# A minibinder against an alphaproteobacterial response regulator

The starting design is an 80-residue minibinder that lays its β-sheet against helices and loops of the target, a response regulator from Alphaproteobacteria.

Target: MNASGVALIADDDEFFRIALGFILKSKLRFTEIIETGSLDEAIERLSEREDVSLALFDLAMPGMQSVASLAAVRDVHPDLKVAVVSASSRRSDILSALTAGINGYVPKGLGATDLAEAVRAILNGSVYVPPSIAGRASPSEAETPAPGGGVQNERHRTIEFLTPRQREVLQLLVQGFSNKEIARKLKLGEGTVKIHMAALFRSLRVRNRQEAAAAGARLLPMTENRQ

Starting binder: MKITKEELKKYKIVGSFGEILGVGSDDKELLKEKQDEVIDFIFEQLESNNDDLEIDIFKYNDNEYILVTFKDGYILFKKE

The predicted pose of the binder on its target:
Amino acid sequence: MNASGVALIADDDEFFRIALGFILKSKLRFTEIIETGSLDEAIERLSEREDVSLALFDLAMPGMQSVASLAAVRDVHPDLKVAVVSASSRRSDILSALTAGINGYVPKGLGATDLAEAVRAILNGSVYVPPSIAGRASPSEAETPAPGGGVQNERHRTIEFLTPRQREVLQLLVQGFSNKEIARKLKLGEGTVKIHMAALFRSLRVRNRQEAAAAGARLLPMTENRQ
Amino acid sequence: MKITKEELKKYKIVGSFGEILGVGSDDKELLKEKQDEVIDFIFEQLESNNDDLEIDIFKYNDNEYILVTFKDGYILFKKE
Repeated sequence: MNASGVALIADDDEFFRIALGFILKSKLRFTEIIETGSLDEAIERLSEREDVSLALFDLAMPGMQSVASLAAVRDVHPDLKVAVVSASSRRSDILSALTAGINGYVPKGLGATDLAEAVRAILNGSVYVPPSIAGRASPSEAETPAPGGGVQNERHRTIEFLTPRQREVLQLLVQGFSNKEIARKLKLGEGTVKIHMAALFRSLRVRNRQEAAAAGARLLPMTENRQ
Repeated sequence: MKITKEELKKYKIVGSFGEILGVGSDDKELLKEKQDEVIDFIFEQLESNNDDLEIDIFKYNDNEYILVTFKDGYILFKKE
């Protein structure tokens, strides 16, 4: 393999993006690295660039507390390899991210060679997980996020985990605007709106626009009721 | 690696992850204050033939960087 093509990095830490980009170019022969500082920016770039072969997402960004956006990216771009690069080695975080059907969970701070091997495995079709997940298969660590799983219903968390752009899309969806009209009003590509819409459907657990609009109207009653 | 301790001292820490000398990645300013100690630690690890430590020198946007990676962390240096 002489070149791996184009990779995208989504992380708000500029210097980490510089370090990771170097490793991808030098060890894996990527020819271009698209750096983005947010999930919303990453989604936009992925809609503009169909030649991206790998996308690496940091967990510590708005909208990454839920798997909905990662799953939506996978749904819209089925040939794209998607992985999380994270500081967290907690089993619950790893397993949660994997429910999105991503191609790997890569620890931040791996040595350059180990990182390259993890990414190479992902590019070859394997699902990469940290070794720690194999050594602790049970949720025997009582301090994991599992204790909070039944504290509140998932609909309340849905609003909290939307990106700023996804909230704007939801508001316009509730008002009855089409994807084309939403794209125009927000100055986004229709492909970008498509990904945000798919993420919203997953977050709201609905199958179509009509159901999404109904669910969104219930989740945004303070705004609609006052005006 | 060909880099010497004196050459690395011409760089400044700009990014990090993991725990270095008891300092976590959230305290970048403390690591900058302890930069000489961090450099000493790096060269102690090189002298002990730590297989988990890697050093790479590269250029990015007309700046020179040195990336030091450990088993569970990294330090990125930028030349002033």

On the binder's second and third strands, Phe58, Tyr65 and Leu67 cover a hydrophobic helical patch formed by target Phe15, Ile18, Ala19, Phe22 and Ile23. Binder Phe17, on the first strand, lies against target Ala87, Lys108 and Gly109. All structures and binding effects described here are computational estimates that await experimental testing.

Each variant is built on and compared with the template, the best design up to that point. Mutations always refer to the binder.

## The sheet and the hydrophobic patch

Phe58→Val + Leu76→Arg ranks far worse. In the template, Phe58 covers target Ile18 and Phe22, while Leu76, on the fourth strand, rests on target Phe15. The variant cannot be placed reliably, so its contacts are unknown. A smaller side chain and a new charge could each undermine hydrophobic packing.

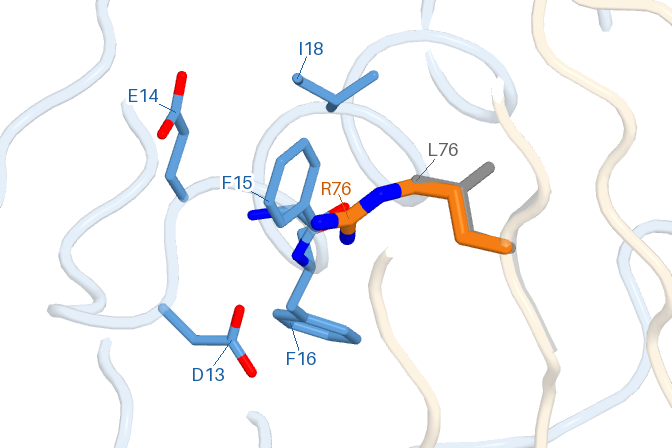
Leu76→Arg, laid onto the template's pose near target Phe15 and Ile18, with the old side chain gray, the new one orange and target residues blue. Each close-up shows one of several predicted models, with close polar atoms joined by dashes; a bond that most other predictions lack is treated as absent in the text.

Phe17→Gln + Phe58→Leu brings a large predicted loss. Again no dependable pose emerges. The pair removes the ring beside target Lys108 and the ring over target Ile18 and Phe22, and either removal could be responsible.

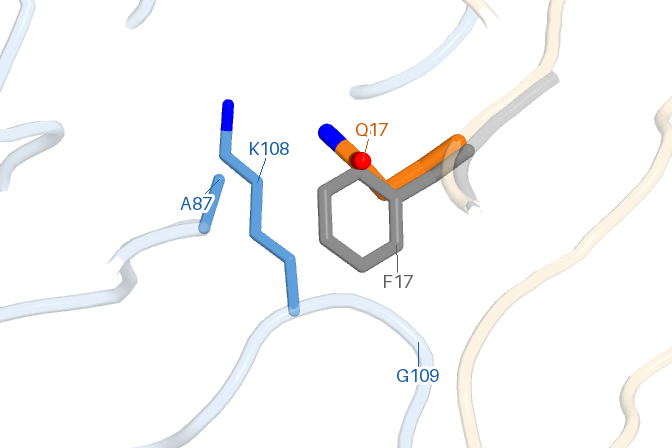
Phe17→Gln, laid onto the template's pose beside target Ala87, Lys108 and Gly109.

With Tyr65→Asp + Tyr74→Leu, the modelled interface deteriorates sharply. Tyr65, on the third strand, packs against target Phe15 and Ile18, whereas aspartate finds no lasting partner. The binder sits differently, and fourth-strand position 74 trades target Phe16 for Phe15 and Ala19. A short carboxylate is probably a poor cover for this nonpolar surface.

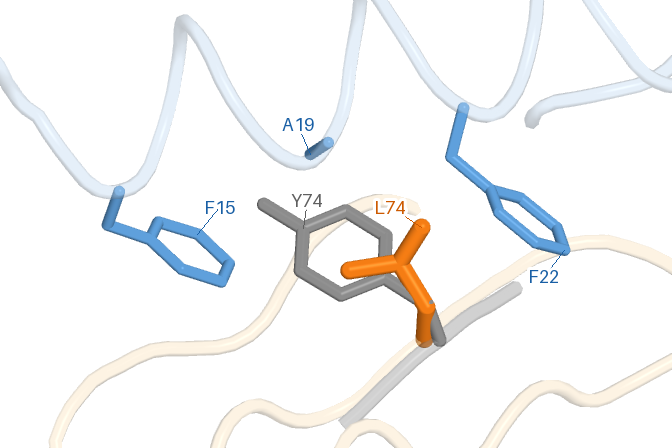
Tyr74→Leu near target Phe15, Ala19 and Phe22, with the template laid onto the variant's pose.

Lys28→Ile + Phe58→Val + Gly73→His also ranks far worse. In the template, Lys28 on the second helix grazes target Asp13, and Gly73 on the fourth strand forms a backbone hydrogen bond with target Gly109. Without a trustworthy pose the effects cannot be separated, though the loss of Phe58 recurs.

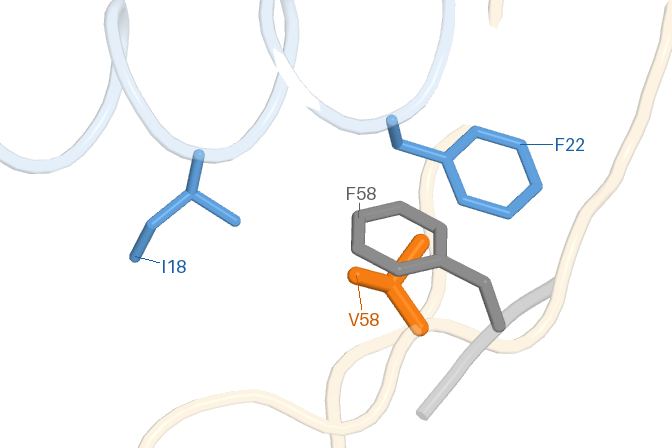
Phe58→Val with target Ile18 and Phe22.

## The polar rim and the target's glycine-bearing loop

Tyr60→Lys + Tyr65→Phe + Gly73→Ser makes the modelled interaction much weaker. Lys60, on the second strand, stays on target Ile18 and turns tyrosine's hydrogen bond with target Glu35 into a salt bridge. Phe65 keeps the packing of Tyr65. Ser73 loses the backbone bond to target Gly109 and only brushes target Gly111 and Ala112, a change that may outweigh the new charge pair.

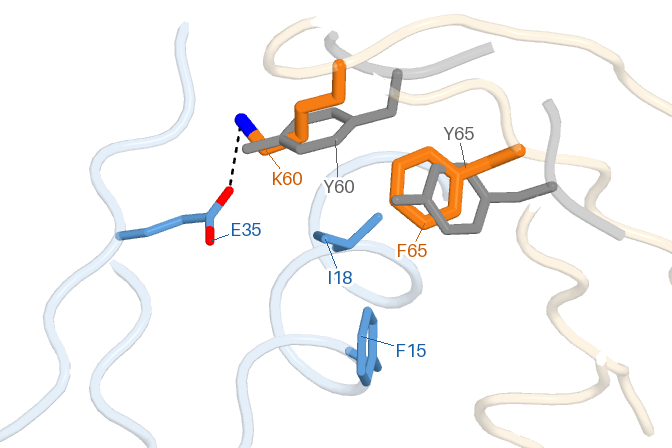
Tyr60→Lys and Tyr65→Phe with target Phe15, Ile18 and Glu35.

Tyr60→His + Tyr74→Leu ranks better and becomes the template. His60 preserves both the packing on target Ile18 and the hydrogen bond to target Glu35 with a smaller ring. Leu74 replaces tyrosine's packing on target Phe16 with light contacts to target Phe16, Ile23, Lys108 and Leu110. Binder Phe17 moves from target Lys108 and Gly109 toward Asp13. The contacts do not clearly explain the gain, but Leu74 is evidently acceptable here, which points to Asp65 as the likelier culprit earlier.

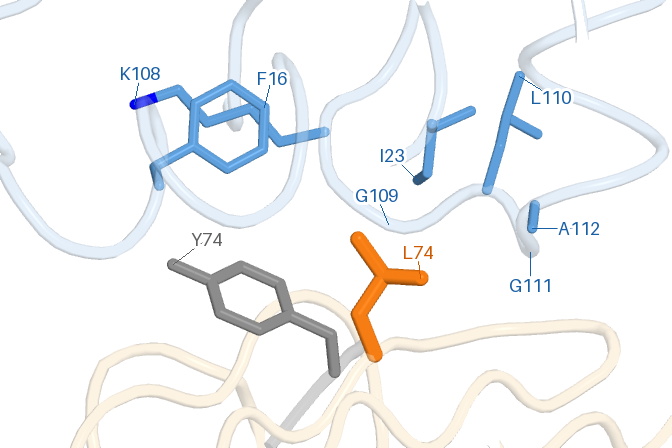
Tyr74→Leu among target Phe16, Ile23 and the stretch from Lys108 to Ala112.

The modelled interface deteriorates greatly with Phe17→Leu + Asp56→Glu + Gly73→Pro. Leu17 keeps target Phe15 and Phe16 but exchanges Asp13 for Lys108. Glu56, on the second strand, stays on target Phe22 and forms a salt bridge with target Lys27, while binder Glu54 loses its own bridge to that lysine. Proline, which has no backbone NH and restricts the chain, gives up the bond to target Gly109. Binder Tyr65 also leaves target Phe15.

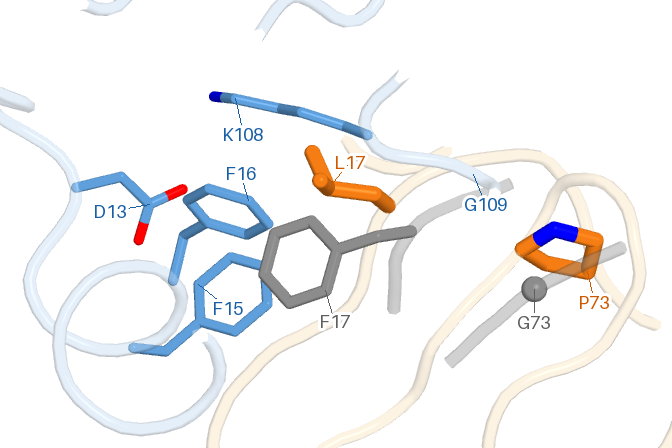
Phe17→Leu and Gly73→Pro with target Asp13, Phe15, Phe16, Lys108 and Gly109.

## Across the helical face

Asp56→Met + Tyr65→Leu produces a large predicted loss. Methionine lies on target Phe22, as aspartate does. Leu65 only skims target Ile18 and no longer reaches target Phe15, and binder Glu54 loses its hydrogen bond to target Thr113. Leucine seems unable to span the surface that the ring covers.

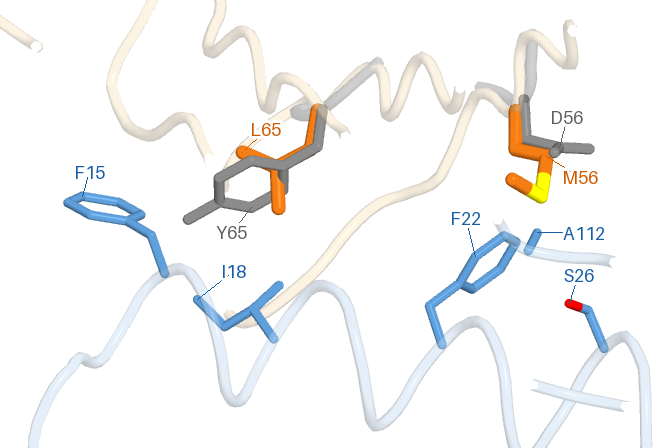
Tyr65→Leu and Asp56→Met with target Phe15, Ile18, Phe22, Ser26 and Ala112.

Phe17→Leu + Lys28→Glu + Phe58→Asp ranks far below the template. Leu17 again leaves target Asp13 for Lys108, and reversing the charge at 28 removes the template's salt bridge to Asp13. Asp58 keeps target Phe22 and pairs with target Lys25 but abandons Ile18. The pose shifts, bringing binder Leu74 onto target Phe15 while binder Val14 and Tyr65 slip off it. The new contacts apparently cannot repay the disturbed packing.

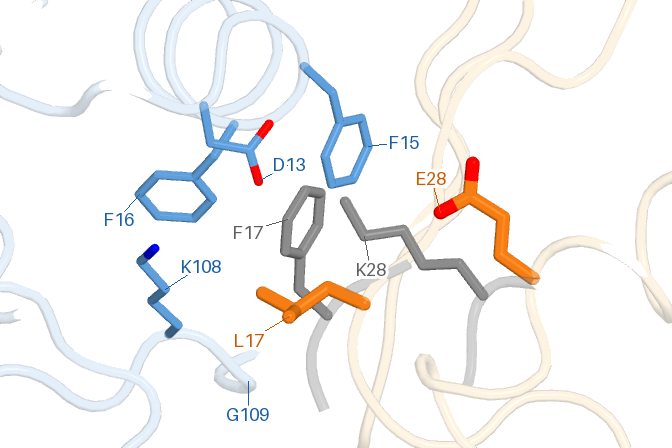
Phe17→Leu and Lys28→Glu with target Asp13, Phe15, Phe16, Lys108 and Gly109.

The modelled interaction gets much weaker with Phe58→Gln + His60→Arg. Gln58 touches target Phe22 but not Ile18, so it no longer bridges the two. Arg60 retains target Ile18 and forms a salt bridge with target Glu35. Elsewhere, binder Phe17 leaves target Asp13 and binder Gly73 loses its backbone bond. As with lysine, a charge pair at 60 is not enough to offset the accompanying changes.

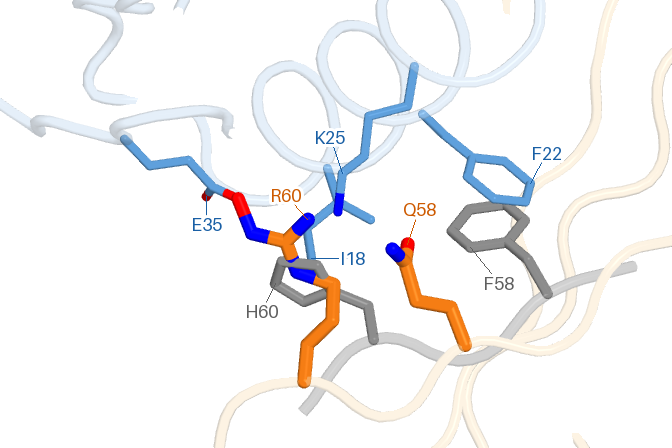
His60→Arg and Phe58→Gln with target Ile18, Phe22, Lys25 and Glu35.

Phe70→Val + Lys71→Arg + Leu76→His incurs a large predicted loss. Val70, on the third strand, loses the backbone hydrogen bond that Phe70 makes with target Gly111. Arg71, in the following loop, touches the target only lightly, as lysine does. His76 keeps leucine's packing on target Phe15 and Ile18, adds Ala19 and hydrogen-bonds to the Phe15 backbone. Binder Phe17 drifts from target Asp13 to Lys108. The lost backbone pairing, or a polar ring in a hydrophobic site, may explain the result.

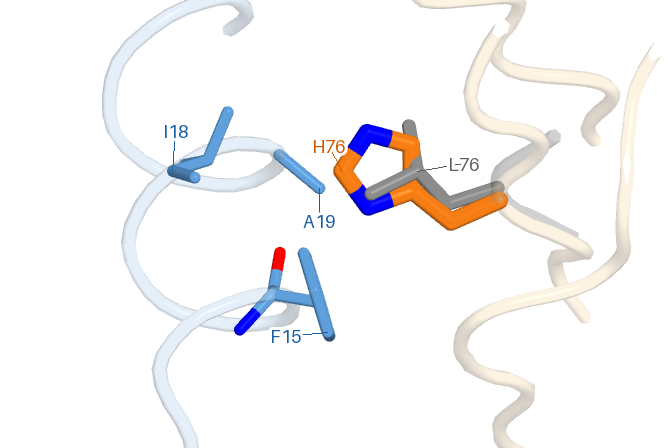
Leu76→His with target Phe15, Ile18 and Ala19.

## The two flanks: target Asp13 and Ala112

Phe17→Tyr + Asp56→Ser gives a predicted gain, and both mutations enter the template. Tyr17 still packs on target Asp13 and Phe16, though no longer on Phe15, and now hydrogen-bonds to Asp13 and the Phe16 backbone. Its hydroxyl plausibly suits a site where polar groups border an aromatic surface. Ser56 keeps the contact with target Phe22 without a charge, and binder Leu74 gains packing on target Ala112. The gain comes despite lost hydrogen bonds from binder Glu54 to target Thr113 and from binder Gly73 to target Gly109, so the latter is not indispensable.

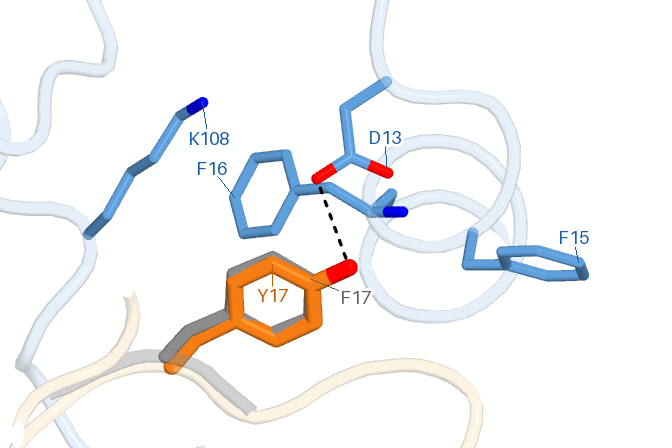
Phe17→Tyr with target Asp13, Phe15, Phe16 and Lys108.

Thr69→Leu + Lys78→Val ranks worse. On the third strand, Leu69 keeps threonine's contact with target Ala112 and extends to target Ile23, but binder Leu74 loses its packing on both and on target Gly111. Val78, on the fourth strand, drops a marginal contact with target Phe15. The larger residue at 69 probably competes with Leu74 for the same space.

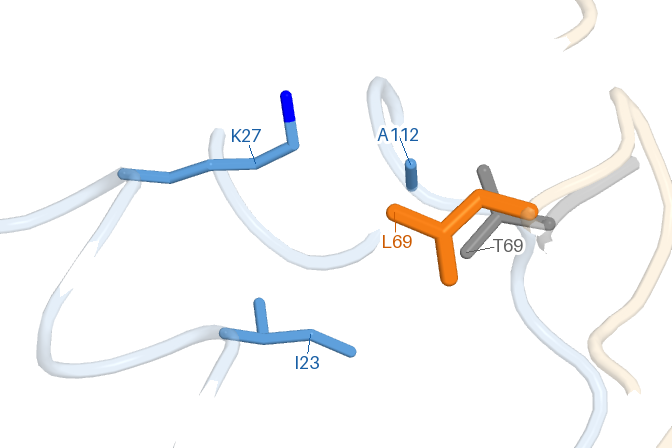
Thr69→Leu with target Ile23, Lys27 and Ala112.

The modelled interface improves with Asn61→Lys + Thr69→Ser + Gly73→Ala, and all three are carried into the template. Loop position 61 has no steady target contact before or after, and Ala73 skims target Gly109, Leu110 and Gly111 just as glycine does. Ser69 exchanges packing on target Ala112 for a hydrogen bond to its backbone. A small polar residue seems to fit here, although the gain cannot be assigned to serine alone.

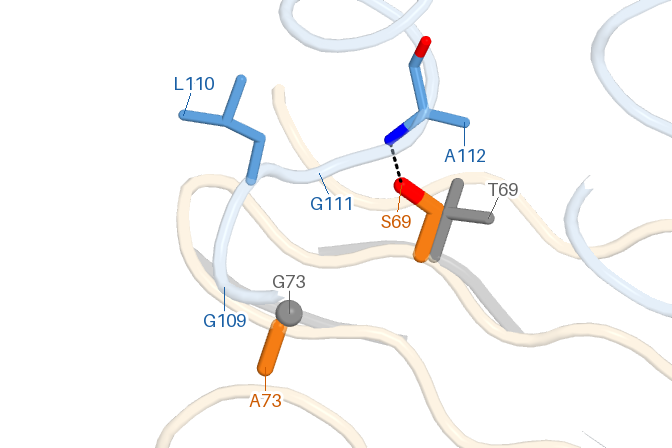
Gly73→Ala and Thr69→Ser along target Gly109, Leu110, Gly111 and Ala112.

## Between target Asp13 and Lys108

Tyr17→Arg + Glu54→His ranks far worse. Arg17 forms a salt bridge with target Asp13, but loses tyrosine's hold on target Phe16 and brings a positive charge close to target Lys108. His54, on the second strand, forfeits both bonds that Glu54 makes in this template, to target Lys27 and Thr113. Binder Val14 and Tyr65 also leave target Phe15, so the damage appears widespread.

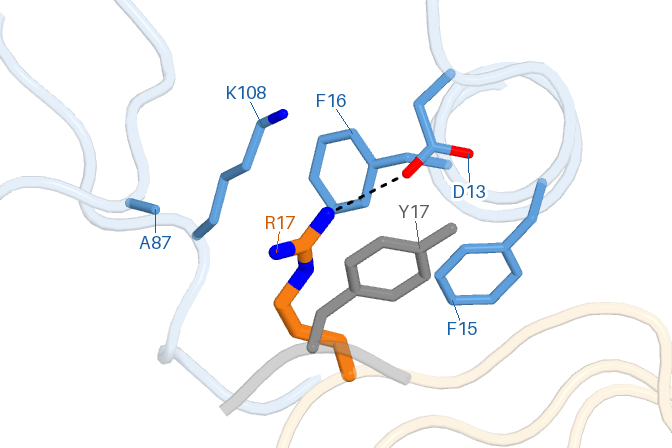
Tyr17→Arg with target Asp13, Phe15, Phe16, Ala87 and Lys108.

Tyr17→Phe + Ser56→Val leaves the modelled interaction much weaker. Phe17 packs on target Phe16 and Lys108 but lacks tyrosine's hydrogen bonds, while Val56 contacts target Phe22 as serine does. Binder Leu67 leaves target Ile23, and binder Ser69 and Lys71 lose their bonds to the backbone of target Ala112 and Gly111. This supports a role for the hydroxyl at 17, though the branched valine may contribute.

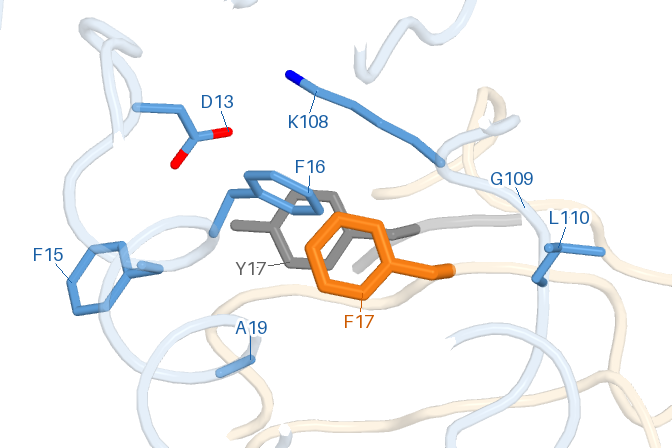
Tyr17→Phe with nearby target residues, including Asp13, Phe16 and Lys108.

A large predicted loss follows Tyr17→Arg + Leu74→Pro. Arginine again pairs with target Asp13 at the cost of approaching target Lys108. Pro74 gives up leucine's packing on target Ile23, Gly111 and Ala112, merely grazes target Phe15, and may distort the strand. Binder Val14 and Tyr65 lose Phe15 with both arginine variants, suggesting that Arg17 unsettles its neighbours.

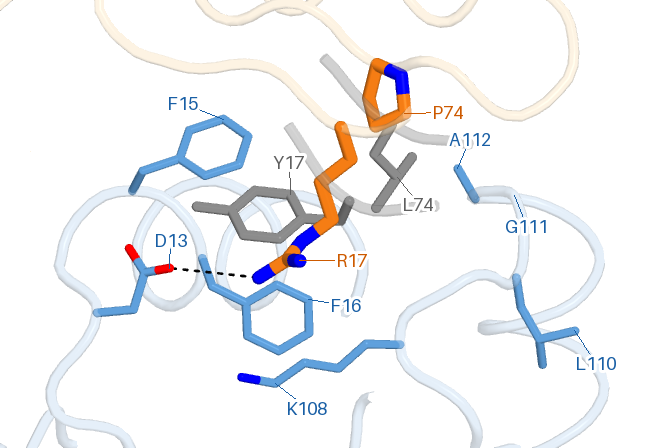
Tyr17→Arg and Leu74→Pro with target residues including Asp13, Phe15, Lys108, Gly111 and Ala112.

With Tyr17→Ser + Leu76→Lys, the modelled interface deteriorates severely. Ser17 touches target Phe16 but makes neither of tyrosine's hydrogen bonds, presumably because it lacks the reach. Lys76 keeps target Phe15 and trades Ile18 for Ala19, placing a charged residue on the hydrophobic patch. Binder Leu67 gains target Ala19, which evidently does not compensate.

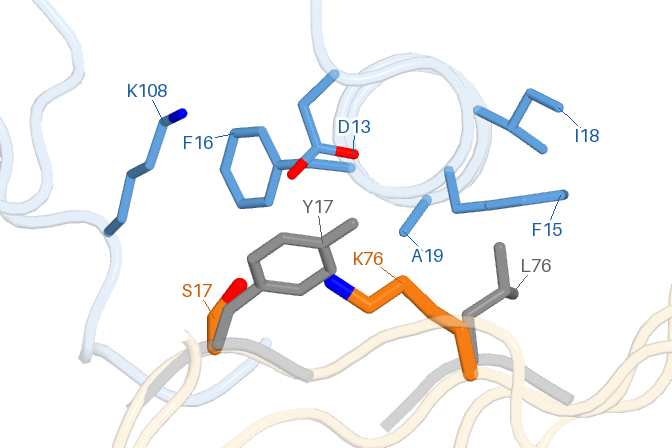
Tyr17→Ser and Leu76→Lys with target Asp13, Phe15, Phe16, Ile18, Ala19 and Lys108.

## What the target asks of a binder

The best design overall carries Phe17→Tyr + Asp56→Ser + Tyr60→His + Asn61→Lys + Thr69→Ser + Gly73→Ala + Tyr74→Leu. It ranks far better than the starting design, and its interface is predicted with confidence.

Final binder: MKITKEELKKYKIVGSYGEILGVGSDDKELLKEKQDEVIDFIFEQLESNNDDLEISIFKHKDNEYILVSFKDALILFKKE

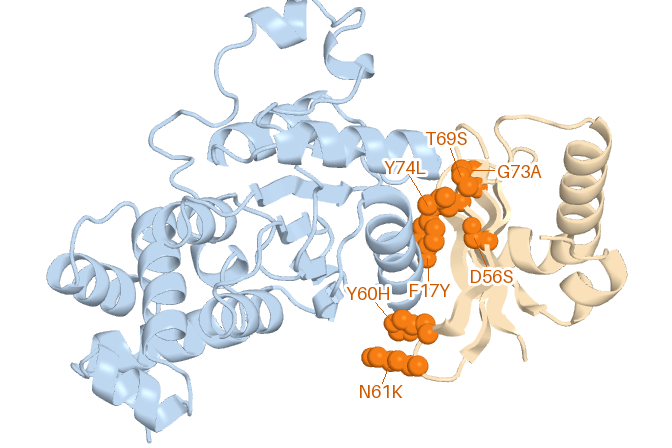
The final complex, with the target pale blue, the binder pale orange and side chains that differ from the start as orange spheres.

Because every variant combines mutations, preferences at single positions remain inferences. The predictions favor continuous hydrophobic cover over target Phe15, Ile18, Phe22 and Ile23, supplied by binder rings Phe58 and Tyr65 together with Val14, Leu67, Leu74 and Leu76.

Around that core, they favor well-fitted polar groups. Binder Tyr17 combines a ring against target Phe16 with hydrogen bonds to its backbone and to target Asp13. Binder His60 meets target Glu35, and binder Glu54 meets target Lys27 and Thr113. Small binder residues suit the remaining sites: serine at 56 beside target Phe22, serine at 69 against the backbone of target Ala112, and alanine or glycine at 73. The backbone of binder Lys71 pairs with target Gly111.

The predictions disfavor removing the rings at binder positions 17, 58 and 65, placing charge on the hydrophobic patch, crowding position 69, introducing proline at 73 or 74, and bringing a positive side chain near target Lys108. A new salt bridge appears to be a poor exchange for packing already in place.